# Antibody Fv variants against sarcosine oxidase subunit delta

Target, sarcosine oxidase subunit delta from Streptomyces: MPDYIHCPNCPEKKPQPFSKVGPQEARFINEARGVQDGHGWWRCESRTPKGRCLWVQPHWRQAKGFSLPETFR

Starting Fv (heavy and light chain residues prefixed H: and L:, target residues unprefixed, each chain numbered sequentially): VH: QVQLQQSGPRLVRPSQTLSLTCAISGDSDDPYDYHWSWIRQSPSRGLEWLGRTFLYYGWLNDYAVSVKSRITVNPDTSRNQFTLQLNSVTPEDTALYYCARKHVSGPYFDIWGQGTLVTVSS VL: QSALTQPASVSGSPGQSITISCTGTSSNIGDYNDVSWYQQHPDKAPKVLLYEDSKRLSGVSSRFSGSKSGNTASLTISGLQAEDQADYHCSSYDEERGIVFGGGTKLTVL

Predicted structure:
Amino acid sequence: MPDYIHCPNCPEKKPQPFSKVGPQEARFINEARGVQDGHGWWRCESRTPKGRCLWVQPHWRQAKGFSLPETFR
Amino acid sequence: QVQLQQSGPRLVRPSQTLSLTCAISGDSDDPYDYHWSWIRQSPSRGLEWLGRTFLYYGWLNDYAVSVKSRITVNPDTSRNQFTLQLNSVTPEDTALYYCARKHVSGPYFDIWGQGTLVTVSS
Amino acid sequence: QSALTQPASVSGSPGQSITISCTGTSSNIGDYNDVSWYQQHPDKAPKVLLYEDSKRLSGVSSRFSGSKSGNTASLTISGLQAEDQADYHCSSYDEERGIVFGGGTKLTVL
Repeated sequence: MPDYIHCPNCPEKKPQPFSKVGPQEARFINEARGVQDGHGWWRCESRTPKGRCLWVQPHWRQAKGFSLPETFR
Repeated sequence: QVQLQQSGPRLVRPSQTLSLTCAISGDSDDPYDYHWSWIRQSPSRGLEWLGRTFLYYGWLNDYAVSVKSRITVNPDTSRNQFTLQLNSVTPEDTALYYCARKHVSGPYFDIWGQGTLVTVSS
Repeated sequence: QSALTQPASVSGSPGQSITISCTGTSSNIGDYNDVSWYQQHPDKAPKVLLYEDSKRLSGVSSRFSGSKSGNTASLTISGLQAEDQADYHCSSYDEERGIVFGGGTKLTVL
């Protein structure tokens, strides 16, 4: 079940669908943030003309979120 | 400031439809910021989230798997309220029903209605 | 069956500490999803005490604390007081079920 959460990267003022990250995103998150819970993080599913949104966060914990590198588009 | 007031019948016969209304009053918040849920409570099952309605371009719904085939949650923006419809009820649907709201970025229900005890019995 | 497992009841004397457990699965608590805790007095709606496993809402006493390890979250109440006698519910997010609750724990202060 996707969850609908406000995304800092999306210009619209409405919550966007988020889903759990895949293995590549999880590995990157673990390395970039020095954490072990990267597989439990969520990624924004919104699409832009440049590709899929890069924002990831631990479920509702937006302050801990960040944008993945452009290679994940 | 924001308050949720519930209304609806307290006795429903088996096989009928349970219908409840939750009226929203107080200062309006951004409608995109909140999800609107129905939650019920019984001694045997505890608290059970049933479903929600929320705004994403239009109004959408998510329902708990246990009731998905029987439930409808509808917003009524003209009356600033939302409703629960649960079809084909049985005595196992006897419970105290709450409406509640949750901020989209938060993990908890911050405002609850007063509760409506619904008995399903012949 | 509740998606999260709590003891049906716990008891303690004034001044003691007690802990209420909340055990889930790899699809909810074990998937690093946040846990919230609610207090519910008789004939009242639940009121949130803790969110994000251990954060207290404004106005909630520091006697209430939370922790999480693996599939299990815990609510600890120190310095028990008569007004702590209530039902306590944990909540989390399940990937298949959405928002889930524990079965509830009745705390009796003797």

The structures and changes in binding described here all come from computation, and none has been measured.

## Round 1: L:tyrosine 93 to leucine

Predicted affinity decreases when L:tyrosine 93 becomes leucine. In CDR-L3, the tyrosine hydrogen-bonds to the backbone of target Met1 and rests against Trp42 and His59. Leucine has neither the ring nor the hydroxyl, which probably explains the loss, although its own position is uncertain. The starting design remains the parent.

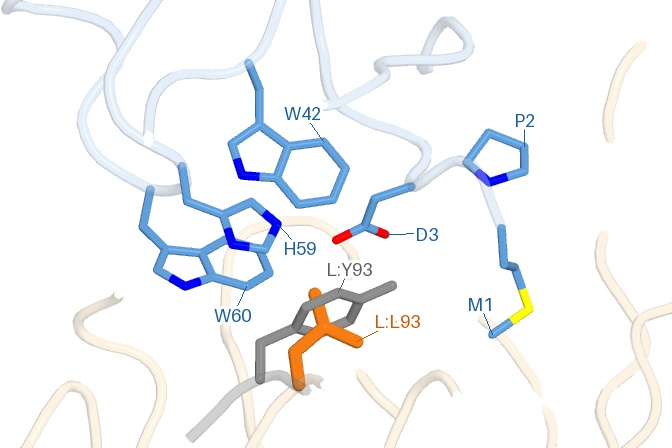
L:tyrosine 93 (gray) to leucine (orange), with target residues including Met1, Trp42 and His59 in blue. Only one of the repeated predictions is pictured each time, with dashes for its possible hydrogen bonds; only those that persist from model to model count as bonds in the text.

## Round 2: H:tyrosine 56 to glycine

Changing H:tyrosine 56 to glycine leaves predicted affinity about the same. This CDR-H2 ring lies across target Tyr4 and the stretch from Lys14 to Pro17, whereas glycine only grazes Lys14. New contacts elsewhere may compensate, including a salt bridge from H:Asp30 to Lys13 and a hydrogen bond from H:His35 to the Tyr4 backbone. The mutation is not kept.

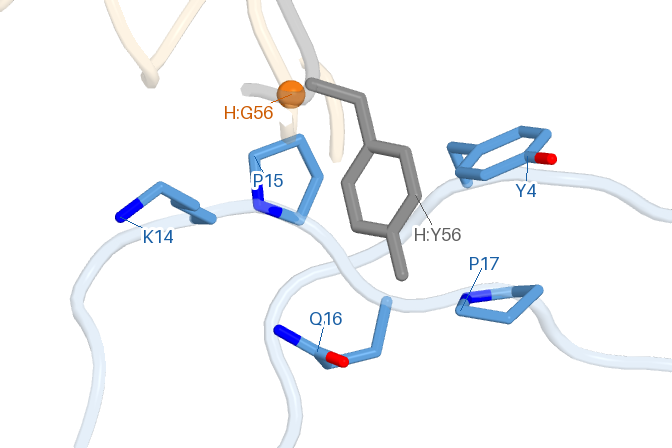
H:tyrosine 56 to glycine, beside target Tyr4 and Lys14 to Pro17.

## Round 3: H:valine 104 to tryptophan and L:aspartate 31 to arginine

With H:valine 104 changed to tryptophan and L:aspartate 31 to arginine, the Fv is expected to be a much weaker binder. The CDR-H3 valine sits against target His6 and Pro15, while the CDR-L1 aspartate brushes His39 and Gly40. Neither replacement can be placed reliably. Excess bulk or the reversed charge could be responsible, but their effects cannot be separated, and both mutations are dropped.

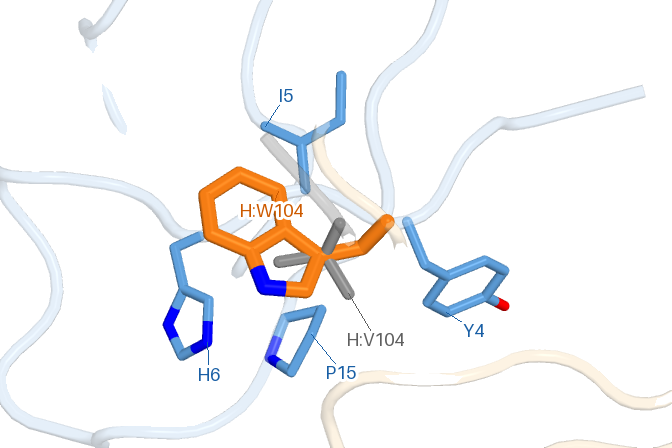
H:valine 104 to tryptophan, with target Tyr4, Ile5, His6 and Pro15.

## Round 4: H:tyrosine 56 to isoleucine

The predicted effect of H:tyrosine 56 to isoleucine is roughly neutral, so the parent stands. Of the tyrosine's broad footprint, isoleucine retains only target Pro15, and elsewhere L:Tyr93 gains a hydrogen bond to the Pro2 backbone. Together with the glycine result, this suggests that the ring's packing brings little net benefit.

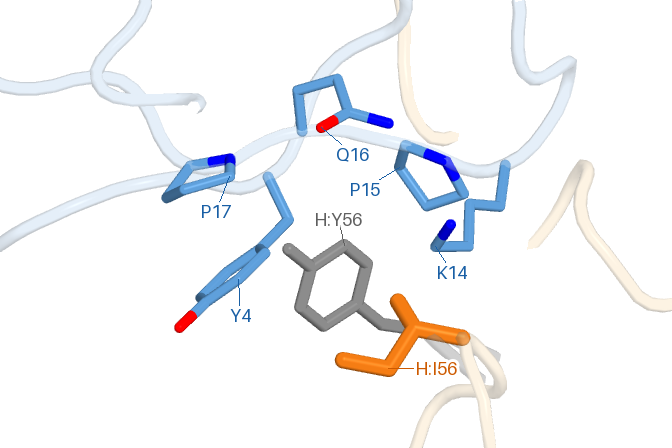
H:tyrosine 56 to isoleucine, with target Tyr4 and Lys14 to Pro17.

## Round 5: H:serine 105 to asparagine

Mutating H:serine 105 to asparagine increases predicted affinity greatly. The serine, in CDR-H3, only skims target Ile5, His6 and Trp60. Asparagine packs against His6 and hydrogen-bonds to its backbone, so the longer amide appears to span a gap that the hydroxyl cannot. Nearby, H:His35 gains a hydrogen bond to the Tyr4 backbone and H:Leu60 meets the same residue, suggesting a closer fit along the target's N-terminal strand. This variant becomes the parent.

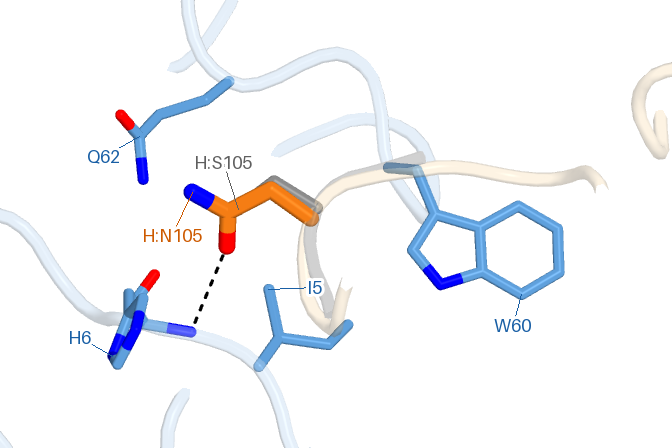
H:serine 105 to asparagine, among target Ile5, His6, Trp60 and Gln62.

## Round 6: L:glutamate 52 to aspartate

Predicted affinity is lower with L:glutamate 52 shortened to aspartate. Either residue at this CDR-L2 position contacts target Arg61 and makes a backbone hydrogen bond with it, but only glutamate forms the salt bridge. With a methylene removed, the carboxylate apparently falls short of the guanidinium group. Glutamate stays.

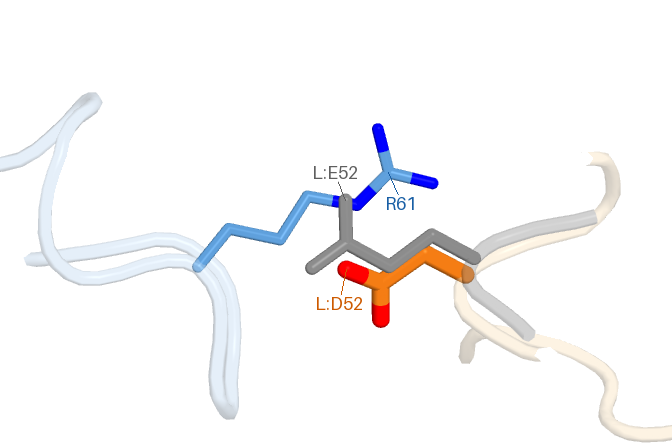
L:glutamate 52 to aspartate, next to target Arg61.

## Round 7: H:aspartate 33 to tyrosine

H:aspartate 33 to tyrosine has a negative predicted effect. The aspartate in CDR-H1 hydrogen-bonds to target His6, while tyrosine makes only glancing contact with His6 and Lys13. The larger side chain seems to give up a polar interaction without finding useful packing, and the parent is retained.

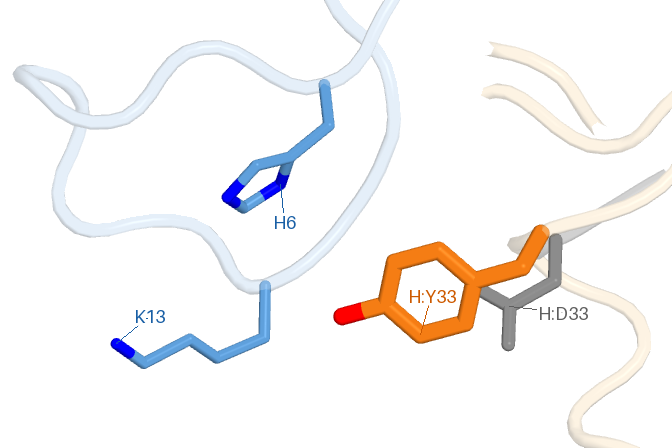
H:aspartate 33 to tyrosine, with target His6 and Lys13.

## Round 8: H:leucine 55 to tryptophan

The variant carrying H:leucine 55 to tryptophan is expected to be a weaker binder. Leucine, in CDR-H2, hardly reaches target Pro15, and the indole does find a contact with Lys14. However, H:Tyr32 loses Pro15, and H:Tyr56 loses both Lys14 and Pro15. The added bulk probably unsettles its neighbours, so leucine is kept.

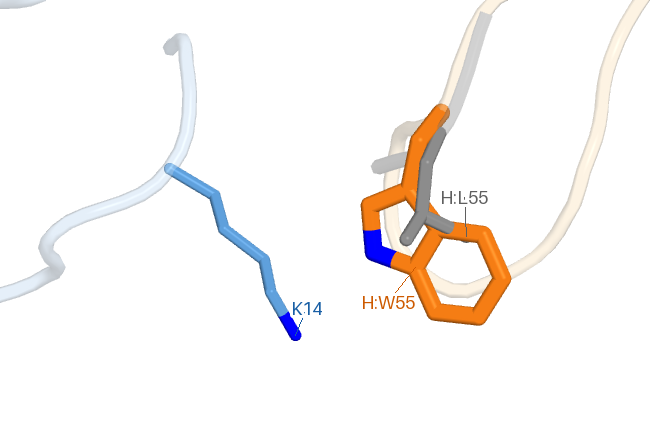
H:leucine 55 to tryptophan, beside target Lys14.

## Round 9: H:tyrosine 32 to tryptophan

Enlarging H:tyrosine 32 to tryptophan decreases predicted affinity. In the parent, this CDR-H1 tyrosine lies along target Lys13, Lys14 and Pro15. Tryptophan lets go of Lys13, and H:Tyr56 comes away from Lys14. A new backbone hydrogen bond between H:Val104 and Trp60 apparently cannot offset the poorer fit to this loop. The parent is unchanged.

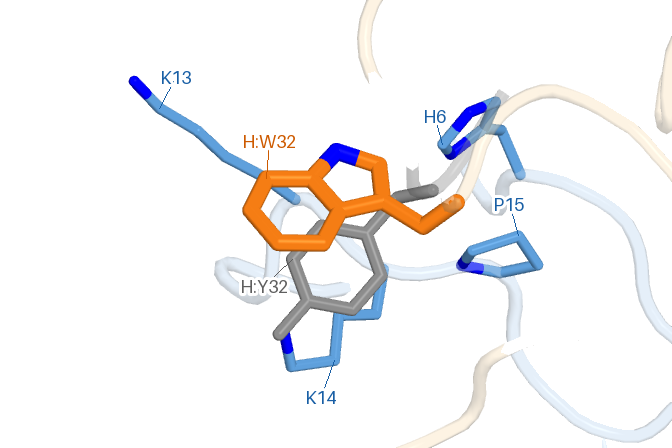
H:tyrosine 32 to tryptophan, with target His6, Lys13, Lys14 and Pro15.

## Round 10: H:lysine 102 to arginine

For H:lysine 102 to arginine, the predicted effect is negative. The CDR-H3 lysine has only marginal contact with target Trp60. Arginine forms a salt bridge to Asp3, and H:Arg52 adds a hydrogen bond to the Pro2 backbone. These contacts look favorable and do not explain the result. Lysine remains.

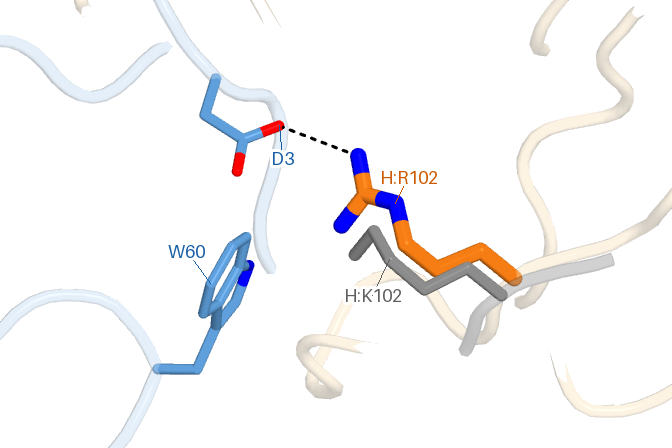
H:lysine 102 to arginine, with target Asp3 and Trp60.

## Round 11: H:glycine 106 to tyrosine and L:aspartate 31 to glutamine

Predicted affinity is far lower when H:glycine 106 to tyrosine is combined with L:aspartate 31 to glutamine. Like glycine, the tyrosine in CDR-H3 merely brushes target Trp60. L:Asp31 forms a salt bridge with Lys20 in the current parent, which neutral glutamine cannot maintain.

Further away, the salt bridge from L:Asp34 to Arg61 disappears, as do hydrogen bonds from H:Tyr57 to Glu12 and from L:Tyr93 to Met1. These losses seem to outweigh new contacts from H:Val104 to Trp60 and L:Asn33 to Arg61. Neither mutation can be blamed alone, and neither is kept.

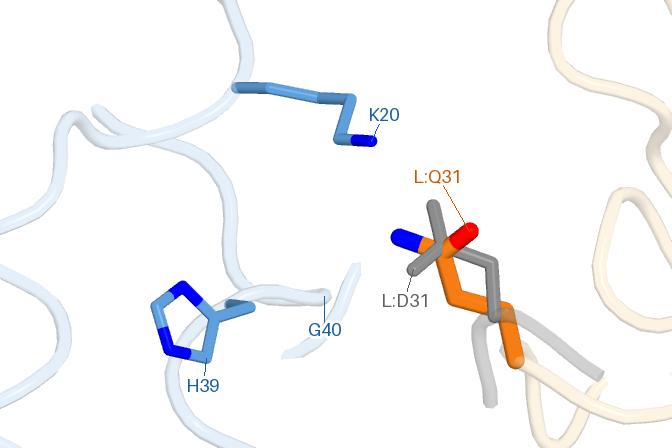
L:aspartate 31 to glutamine, near target Lys20, His39 and Gly40.

## Round 12: L:asparagine 33 to aspartate

With L:asparagine 33 changed to aspartate, the Fv is expected to be a stronger binder. The CDR-L1 asparagine sits loosely near target Lys20 and His59. Aspartate hydrogen-bonds to His59 and Trp60 and packs against the histidine. Because size scarcely changes, the carboxylate's strength as an acceptor is a plausible cause. L:Tyr93 also trades its Trp60 contact for a hydrogen bond to the Pro2 backbone. The mutation joins H:Asn105 in the new parent.

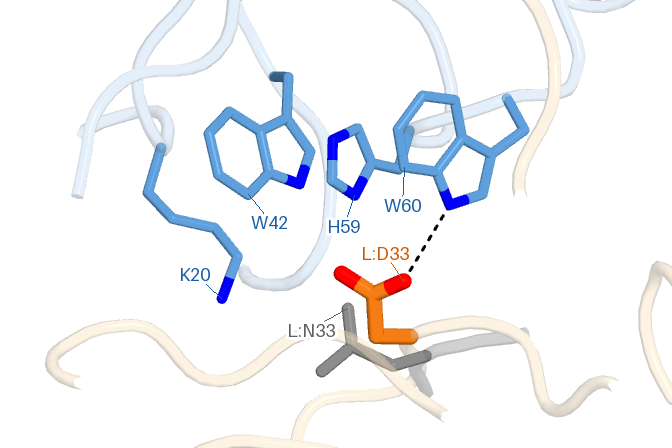
L:asparagine 33 to aspartate, among target Lys20, Trp42, His59 and Trp60.

## Round 13: H:tyrosine 56 to arginine and H:glycine 106 to glutamate

Pairing H:tyrosine 56 to arginine with H:glycine 106 to glutamate gives higher predicted affinity. Arginine keeps the packing against target Tyr4 and Pro17, leaves Lys14, and hydrogen-bonds to Gln16 and the Pro15 backbone, where tyrosine only packed. Glutamate, like glycine, scarcely meets Trp60.

Packing is also gained between H:Tyr57 and Glu12, H:Val104 and Ile5, and L:Tyr93 and Trp60, while H:Tyr32 loses Lys13. The contacts point toward arginine, though this round alone cannot assign the credit. Both mutations pass into the parent.

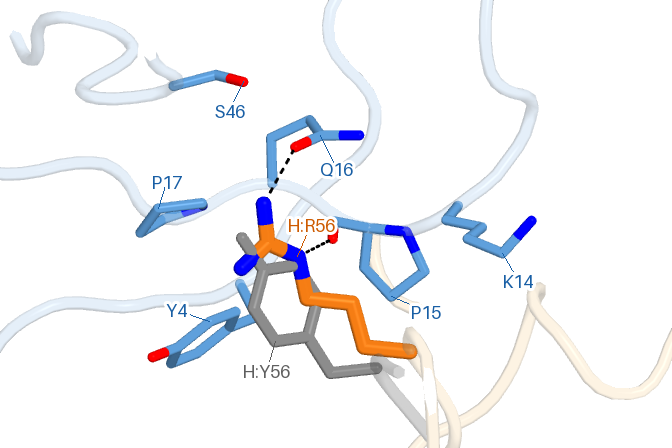
H:tyrosine 56 to arginine, with target Tyr4, Lys14 to Pro17, and Ser46.

## Round 14: L:glycine 98 to alanine

Predicted affinity is essentially unchanged by L:glycine 98 to alanine. The added methyl in CDR-L3 turns a faint contact with target Met1 into real packing, but the framework residue H:Trp49 loses its own contact with Met1. One may simply replace the other, and the parent keeps glycine.

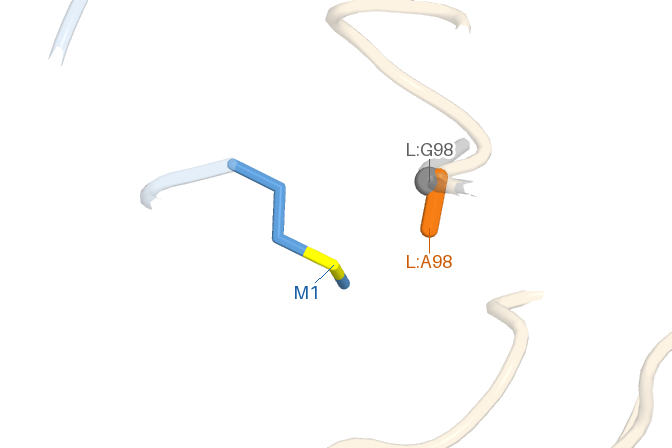
L:glycine 98 to alanine, beside target Met1.

## Round 15: L:aspartate 33 to leucine and L:aspartate 53 to tryptophan

Together, L:aspartate 33 to leucine and L:aspartate 53 to tryptophan have a negative predicted effect. Leucine forfeits the hydrogen bonds to target His59 and Trp60 and finds no lasting contact. In CDR-L2, tryptophan lies against Arg61 where aspartate formed a salt bridge, and elsewhere H:Arg56 loses Pro17. Both mutations remove polar interactions, so either could contribute. The pair is discarded.

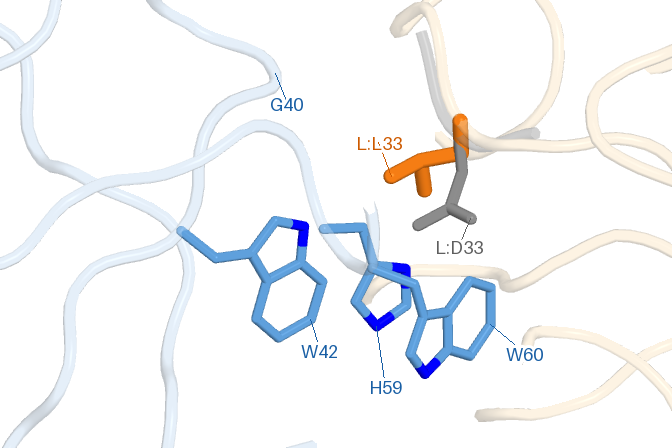
L:aspartate 33 to leucine, with target Gly40, Trp42, His59 and Trp60.

## Round 16: H:arginine 56 to tyrosine

Returning H:arginine 56 to tyrosine lowers predicted affinity. The ring again covers target Tyr4 and Lys14 to Pro17, but the hydrogen bonds to Pro15 and Gln16 are gone. H:Tyr57 loses its packing against Glu12 and L:Tyr93 against Trp60, while H:Val104 picks up Pro15. Because H:Glu106 is present on both sides of the comparison, this isolates a benefit from arginine, probably through its hydrogen bonds. Arginine stays.

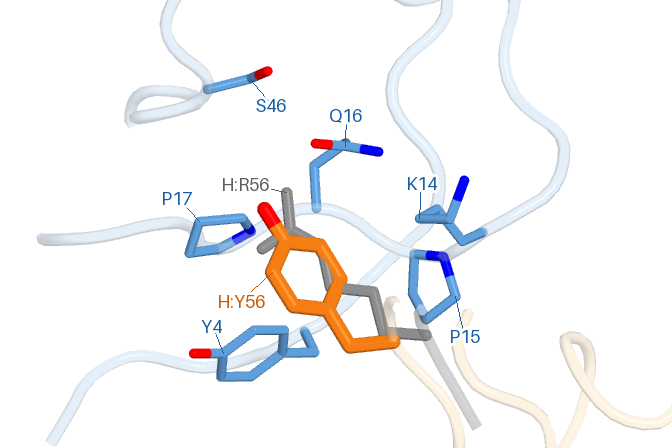
H:arginine 56 to tyrosine, beside target Tyr4, Lys14 to Pro17, and Ser46.

## The final design

The best design is the parent from round 13, which is expected to be a much stronger binder than the starting Fv. It carries H:serine 105 to asparagine, L:asparagine 33 to aspartate, H:tyrosine 56 to arginine and H:glycine 106 to glutamate, although the glutamate's own contribution is unresolved.

Final sequence: VH: QVQLQQSGPRLVRPSQTLSLTCAISGDSDDPYDYHWSWIRQSPSRGLEWLGRTFLRYGWLNDYAVSVKSRITVNPDTSRNQFTLQLNSVTPEDTALYYCARKHVNEPYFDIWGQGTLVTVSS VL: QSALTQPASVSGSPGQSITISCTGTSSNIGDYDDVSWYQQHPDKAPKVLLYEDSKRLSGVSSRFSGSKSGNTASLTISGLQAEDQADYHCSSYDEERGIVFGGGTKLTVL

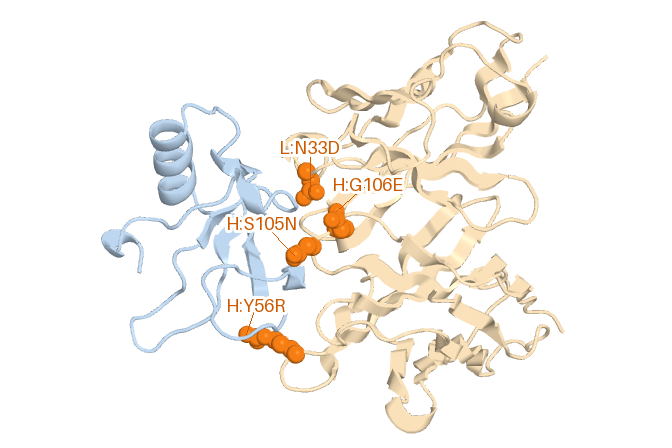
The final complex, with the target pale blue, the binder pale orange and the side chains that differ from the start as orange spheres.

## What this target wants from a binder

Along the target's N-terminal region, the predictions favor polar side chains that can reach the backbone: H:Asn105 at His6, and H:Arg56 at Pro15, with further bonding to Gln16. Packing alone at the latter position does about as well as glycine. Nearby, H:Asp33 is preferred to tyrosine at His6, and H:Tyr32 to tryptophan against Lys14 and Pro15.

On the light chain, they favor carboxylates: L:Asp33 facing His59 and Trp60, and L:Glu52, which has the length to pair with Arg61. The salt bridges from L:Asp31 to Lys20 and L:Asp53 to Arg61 also look worth keeping, though these residues are changed only in double mutants. L:Tyr93 offers a useful combination of a ring against Trp42 and His59 and hydrogen bonding to the target's first residues.

The predictions argue against shortening or removing these acids, and against adding aromatic bulk, since every variant that introduces a tryptophan or tyrosine is expected to bind more weakly. Even a new salt bridge is no guarantee, as arginine in place of H:Lys102 shows. Predicted affinity increases where new hydrogen bonds form and the surrounding interface stays largely intact.